Biochemist: The target is a helix-turn-helix transcriptional regulator from Bacillaceae: MKKDKTLYAGEAIRRLREAQGMIQEELAHYSKLDRSFISDLERNVKTPSLSTIFKLAKGLKMEPEEVVKEIKKDNPDFDSNFEKEKDRSP

The starting nanobody, numbered sequentially like the target, is: EVQLVESGGGLVQPGGSLRLSCAASGFTFSSYVMHWVRQAPGKGLEWIGRIDPGGSTFYAPSLKSLVTISRDNSKNTLYLQMNSLRAEDTATYYCVRGSLPGSKDSGDHWGQGTTVTVSS

Predicted starting complex, target first:
Amino acid sequence: MKKDKTLYAGEAIRRLREAQGMIQEELAHYSKLDRSFISDLERNVKTPSLSTIFKLAKGLKMEPEEVVKEIKKDNPDFDSNFEKEKDRSP
Amino acid sequence: EVQLVESGGGLVQPGGSLRLSCAASGFTFSSYVMHWVRQAPGKGLEWIGRIDPGGSTFYAPSLKSLVTISRDNSKNTLYLQMNSLRAEDTATYYCVRGSLPGSKDSGDHWGQGTTVTVSS
Repeated sequence: MKKDKTLYAGEAIRRLREAQGMIQEELAHYSKLDRSFISDLERNVKTPSLSTIFKLAKGLKMEPEEVVKEIKKDNPDFDSNFEKEKDRSP
Repeated sequence: EVQLVESGGGLVQPGGSLRLSCAASGFTFSSYVMHWVRQAPGKGLEWIGRIDPGGSTFYAPSLKSLVTISRDNSKNTLYLQMNSLRAEDTATYYCVRGSLPGSKDSGDHWGQGTTVTVSS
């Protein structure tokens, strides 16, 4: 899992967890993830893999696509955040 | 200042029962989901369960038949009733308040813990 400075998943994961009144330990219990890993995800230290998103969705009692939808809200310009190959200026 | 103060811990015989209390102050207790978490000596944190503002409860499956969480919003107090206690239930028990969506408070708030020792 590489740190991707163009994708912010942490706040969305935290919002979804807190909306259900969960603490990180409860989410860890249901998602079968380490509590420290959940903390890293929420602080944007690590970016979730697709497998991790499925585990988080299970723990949150949500569909994986609903988790991705929430992440998307924090990344409205994701496509525009990609670096472009620089062409010569006219 | 959010404060959570657990009490009711102590020594209990195997097979016994114990009720823990958590006195809450510094926030609107009735609006928060409240949790119990424990840590056995030398072990990691284990989530026990939670109670929603409306009184709905959720428990770790392995503990569901042994524990009951309740709250009294008029007294700002959270309770954990434990039954059929065994040596493996020896732990420090923590009261935890989660964050609310959109809250300026960051992170969860924890009490100091109360120690339960199950021993003959």

Structural biologist: Every structure and binding effect here comes from computation rather than experiment.

Biochemist: What does p.Ser99Asn do in the nanobody's CDR3?

Structural biologist: Ser99 has no assignable contacts, since the starting design cannot be placed reliably on the target. Predicted affinity is essentially unchanged. Placement stays uncertain, and the start remains the working design.

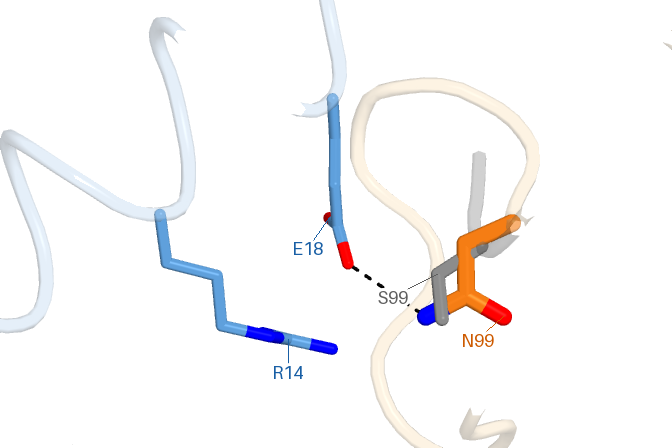
Mutation p.Ser99Asn near target Arg14 and Glu18, with the old side chain gray, the new orange and target residues blue. In every panel, a dashed line is a polar contact in that particular model; some don't hold up in repeat predictions, and the text doesn't count them.

Biochemist: And p.Gly98Ala/p.Asp105Glu, also in CDR3?

Structural biologist: The old contacts are again unknown. This pair ranks higher and becomes the working design. Ala98 grazes target Gly21, Met22 and Ile23, while the Glu105 backbone hydrogen-bonds to target Arg14. Alanine may steady the loop, but neither mutation can be credited alone.

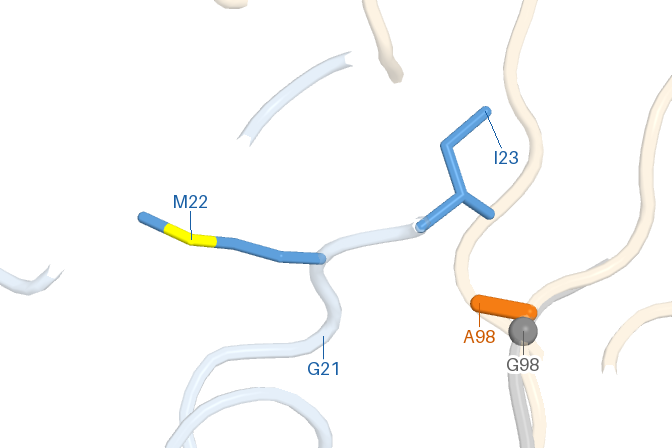
Mutation p.Gly98Ala beside target Gly21, Met22 and Ile23.

Biochemist: What about p.Val33Thr in CDR1?

Structural biologist: Val33 rests against target Gly21. Predicted affinity decreases sharply, and no dependable binding geometry emerges. Threonine is similar in size, so its hydroxyl probably suits this spot less than valine's methyl group.

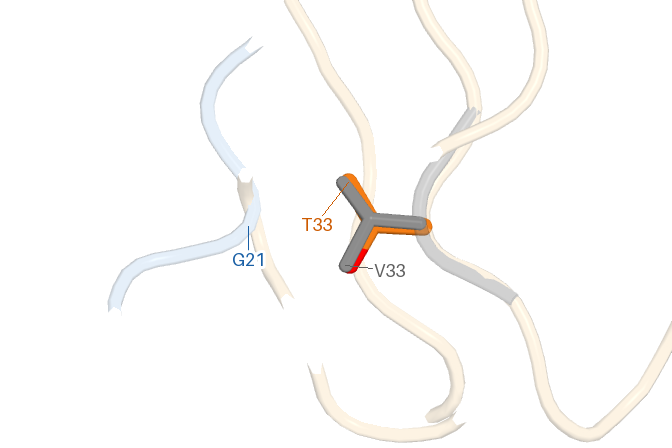
Mutation p.Val33Thr overlaid on the earlier pose, by target Gly21.

Biochemist: How does p.His35Met/p.Ser99His fare?

Structural biologist: His35, in CDR1, hydrogen-bonds to the target's Gly21 backbone and packs against its Met22, Ile23 and Glu26; Ser99 lies against target Glu18. The variant ranks far lower, with no trustworthy placement. Methionine cannot donate that hydrogen bond, though the bulkier residue at 99 could also matter.

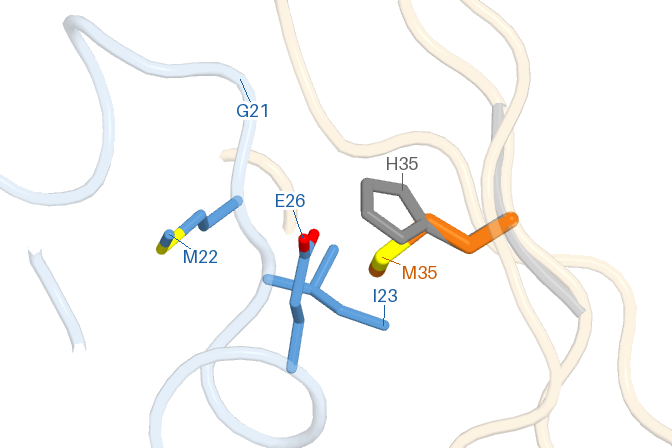
Mutation p.His35Met overlaid on the earlier pose, with target Gly21, Met22, Ile23 and Glu26.

Biochemist: What happens in the round with p.Arg50Lys/p.Leu100Gly?

Structural biologist: Arg50, in CDR2, packs and forms a salt bridge with target Glu26, and hydrogen-bonds to the target's Gln20 backbone. Leu100, in CDR3, brushes target Glu18. The pair is expected to reduce affinity. Both glutamate contacts persist, but Lys50 lacks the backbone bond. Charge alone may be insufficient there, or glycine may loosen CDR3.

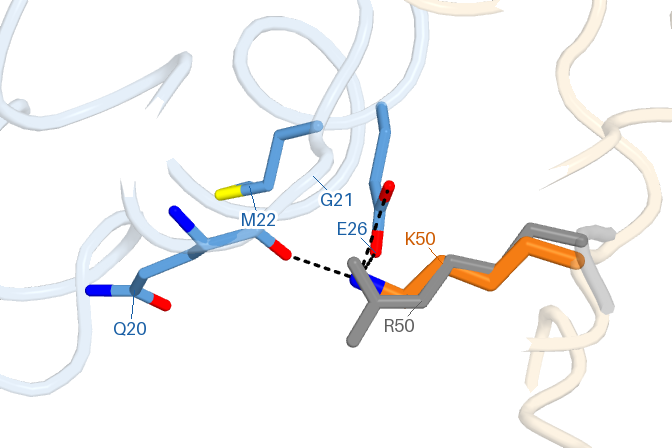
Mutation p.Arg50Lys with target Gln20, Gly21, Met22 and Glu26.

Biochemist: And p.Arg50His/p.Gly102Lys?

Structural biologist: Arg50 holds target Gln20 and Glu26 as before, and CDR3's Gly102 just reaches target Glu18. By the model, this variant is much less likely to bind, and its position is unresolved. Shorter, mostly neutral histidine probably cannot replace arginine, although Lys102 may contribute.

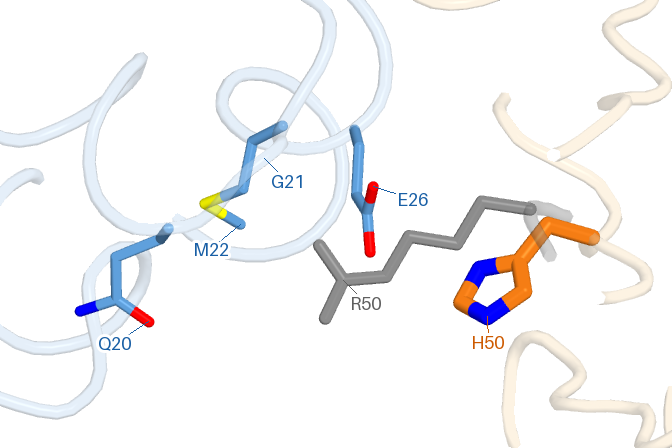
Mutation p.Arg50His with target Gln20, Gly21, Met22 and Glu26.

Biochemist: What does p.Ala98Met do?

Structural biologist: Ala98 lightly contacts target Gly21, Met22 and Ile23. Predicted affinity decreases steeply. There is no reliable complex to inspect, but a space that accommodates a methyl group may be too tight for methionine.

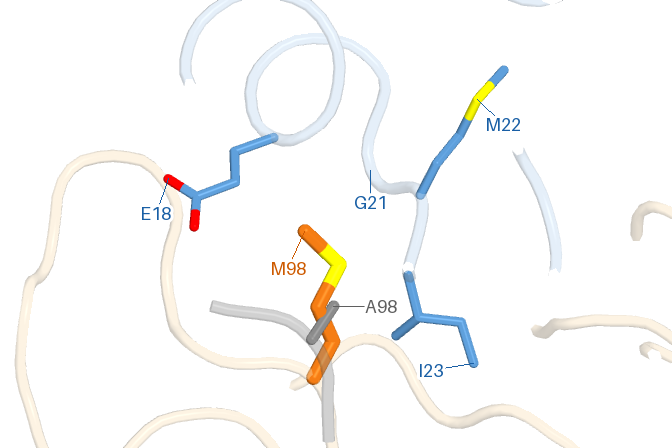
Mutation p.Ala98Met near target Glu18, Gly21, Met22 and Ile23.

Biochemist: How about p.Asp108Leu in CDR3?

Structural biologist: Asp108 forms a salt bridge with target Arg17, leans on target Ile23 and lies near the target's like-charged Glu25. Leucine ranks far lower and leaves the binding mode uncertain. Losing the salt bridge likely outweighs any relief from repulsion.

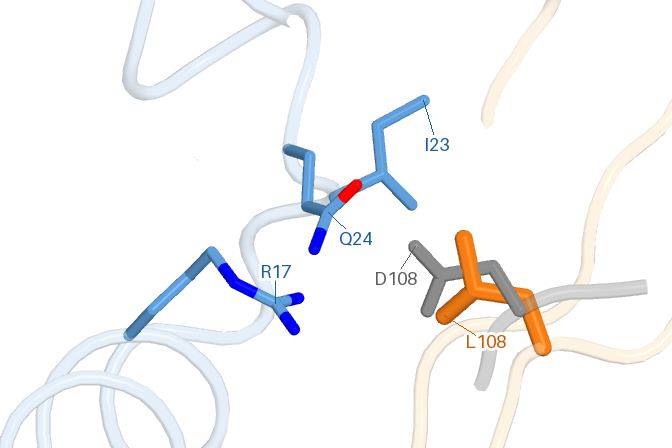
Mutation p.Asp108Leu beside target Arg17, Ile23 and Gln24.

Biochemist: And the round with p.Val33Leu/p.Gly102Tyr?

Structural biologist: Val33 sits against target Gly21, and Gly102 skims target Glu18. The combination is expected to reduce affinity greatly, and yields no convincing arrangement. Both residues grow, so either could crowd the interface.

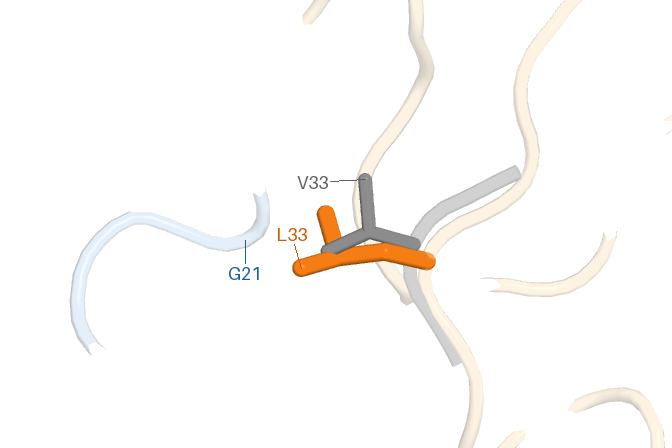
Mutation p.Val33Leu next to target Gly21.

Biochemist: What of p.Val96Trp, at the base of CDR3?

Structural biologist: Val96 makes a hydrophobic contact with target Ile23. The model makes binding far less likely and cannot settle on a complex. Tryptophan is also hydrophobic, so its bulk is the probable cause.

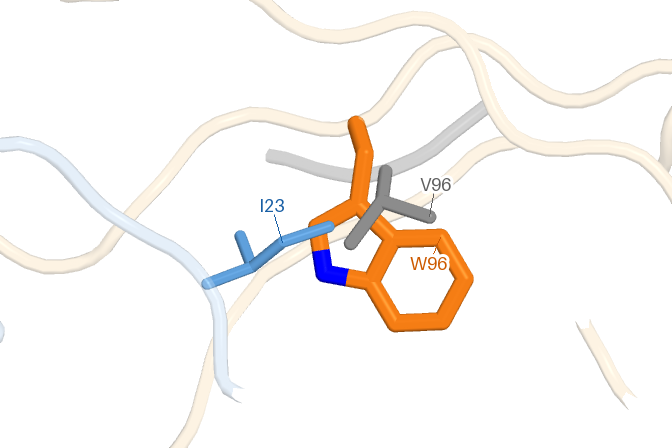
Mutation p.Val96Trp next to target Ile23.

Biochemist: What does p.Gly102Asp change?

Structural biologist: Gly102 has only marginal contact with target Glu18. The ranking hardly moves, so the working design keeps glycine. Asp102 has no persistent target partner, suggesting that it faces solvent.

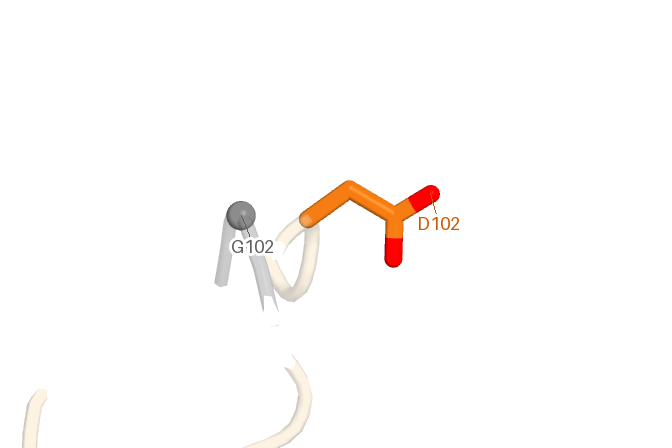
Mutation p.Gly102Asp, with no target residue close enough to draw.

Biochemist: And p.His35Tyr?

Structural biologist: His35 bonds to the target's Gly21 backbone, nestled among its Met22, Ile23 and Glu26. A large decrease in predicted affinity follows, with no credible placement. Tyrosine can donate a hydrogen bond, but is probably too long to reproduce this one.

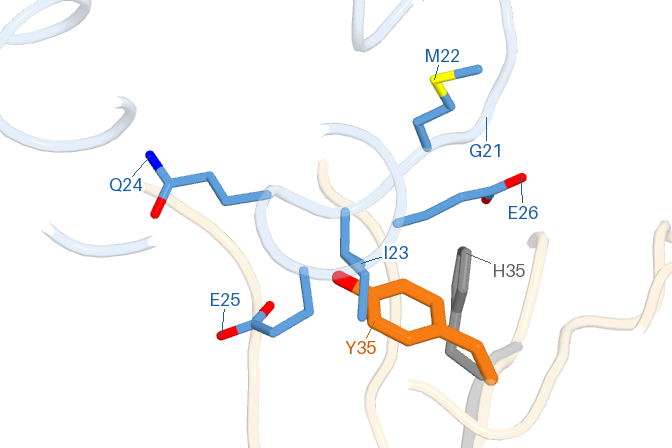
Mutation p.His35Tyr overlaid on the earlier pose, with target Gly21 through Glu26.

Biochemist: How does p.Phe58Lys in CDR2 fare?

Structural biologist: Phe58 makes no consistent contact with the target. Predicted affinity increases, and lysine joins the working design. Lys58 lies near target Lys61, where like charges should repel, so the contacts do not explain the gain.

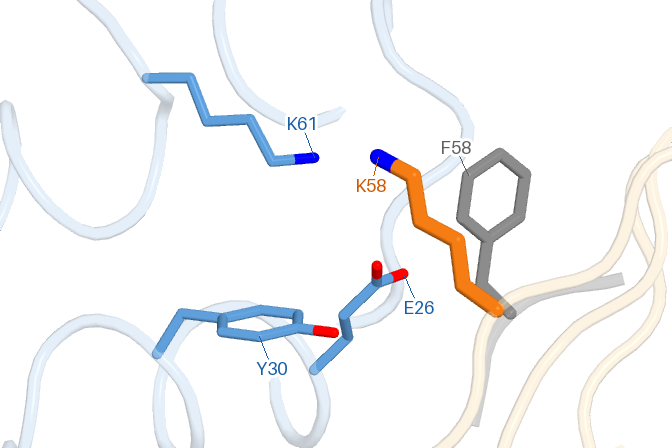
Mutation p.Phe58Lys with target Glu26, Tyr30 and Lys61.

Biochemist: What about p.His35Arg/p.Pro101Tyr?

Structural biologist: His35 still has its packing and its bond to target Gly21, while CDR3's Pro101 rests on target Glu18 and Ala19. This variant ranks far lower and cannot be positioned with confidence. Arginine may overfill the histidine site, but this round cannot separate that from losing proline.

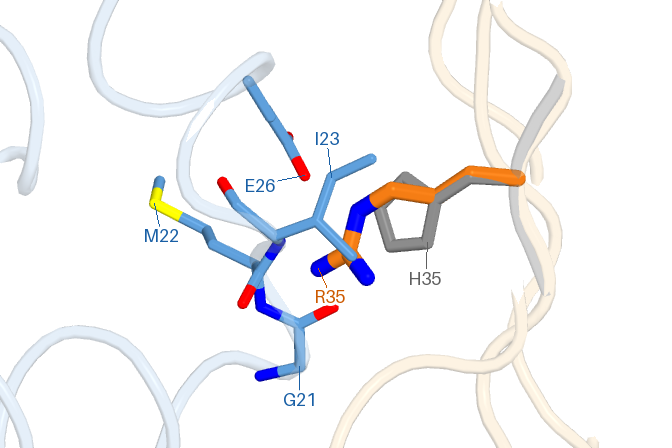
Mutation p.His35Arg overlaid on the earlier pose, with target Gly21, Met22, Ile23 and Glu26.

Biochemist: And p.Ser99Gly?

Structural biologist: Ser99 packs against target Glu18. Glycine is expected to enhance affinity and enters the working design. It only grazes Glu18, but binder Ser106 and the Gly107 backbone now hydrogen-bond to that glutamate. Meanwhile, binder Asp108 comes near Glu18's like charge, and binder Glu105 loses its backbone bond to target Arg14. Glycine may let the loop settle into a better overall fit.

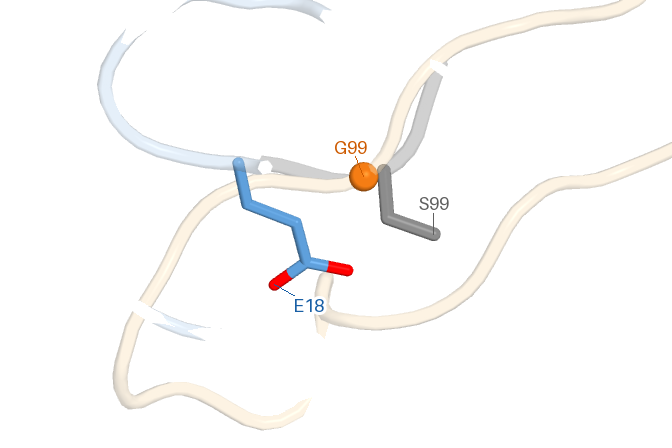
Mutation p.Ser99Gly beside target Glu18.

Biochemist: What happens with p.Asp108Ser?

Structural biologist: On the target, Asp108 pairs with Arg17, packs against Ile23 and now hydrogen-bonds to the Gln24 backbone, despite nearby Glu18 and Glu25. Predicted affinity decreases, so aspartate stays. Ser108 merely brushes Ile23, and binder Arg50 loses packing against target Gly21. As with leucine, the missing carboxylate is a likely cause.

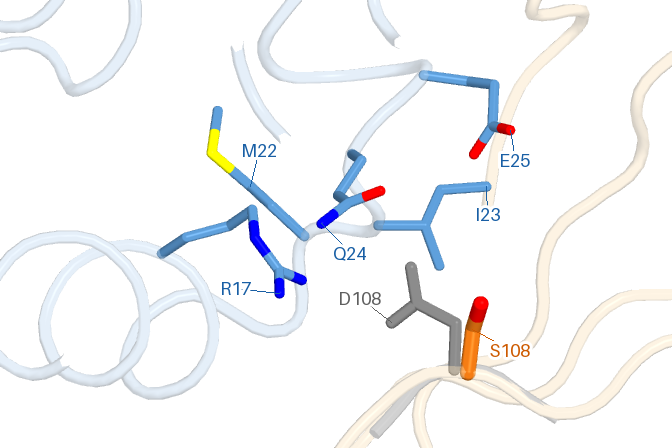
Mutation p.Asp108Ser with target Arg17, Met22, Ile23, Gln24 and Glu25.

Biochemist: Which design ranks highest overall?

Structural biologist: The one carrying p.Phe58Lys/p.Gly98Ala/p.Ser99Gly/p.Asp105Glu ranks far above the start and has a confidently predicted interface: EVQLVESGGGLVQPGGSLRLSCAASGFTFSSYVMHWVRQAPGKGLEWIGRIDPGGSTKYAPSLKSLVTISRDNSKNTLYLQMNSLRAEDTATYYCVRAGLPGSKESGDHWGQGTTVTVSS

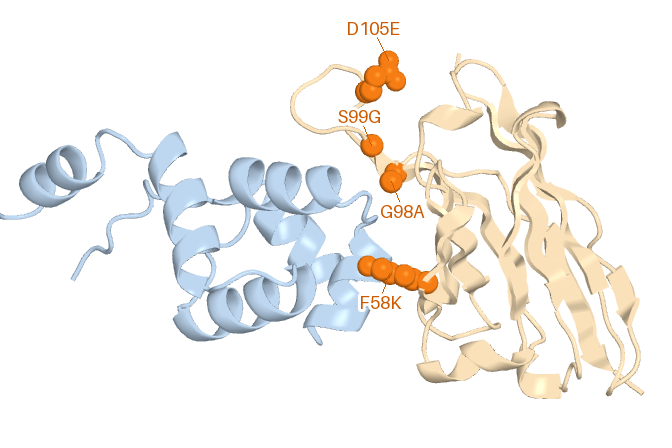
The whole final complex, with the target pale blue, the binder pale orange and side chains that differ from the start as orange spheres.

Biochemist: What does this target want from a binder?

Structural biologist: The predictions favor a close fit around the target's Gly21, Met22 and Ile23 loop. On the binder, that means compact nonpolar side chains at Val33, Val96 and Ala98, with His35 bonding to the loop's backbone. Two binder charges engage the flanking helices: Arg50 pairs with target Glu26, and Asp108 with target Arg17, each adding a hydrogen bond to target backbone.

In CDR3 they favor Gly99, with Pro101, Ser106 and Gly107 gathered around target Glu18. Framework residues Val37, Leu45, Trp47 and Trp110 pack against target Glu25, and Trp47 also covers target Ile23, Glu26, His29 and Tyr30, though no round varies these framework positions. Lysine is preferred to phenylalanine at binder position 58, for unclear reasons.

The predictions argue against bulk at binder positions 96 and 98, a polar group at 33, replacing His35 or removing Asp108's charge. Replacing Arg50 also looks unfavorable, although that evidence comes only from paired mutations.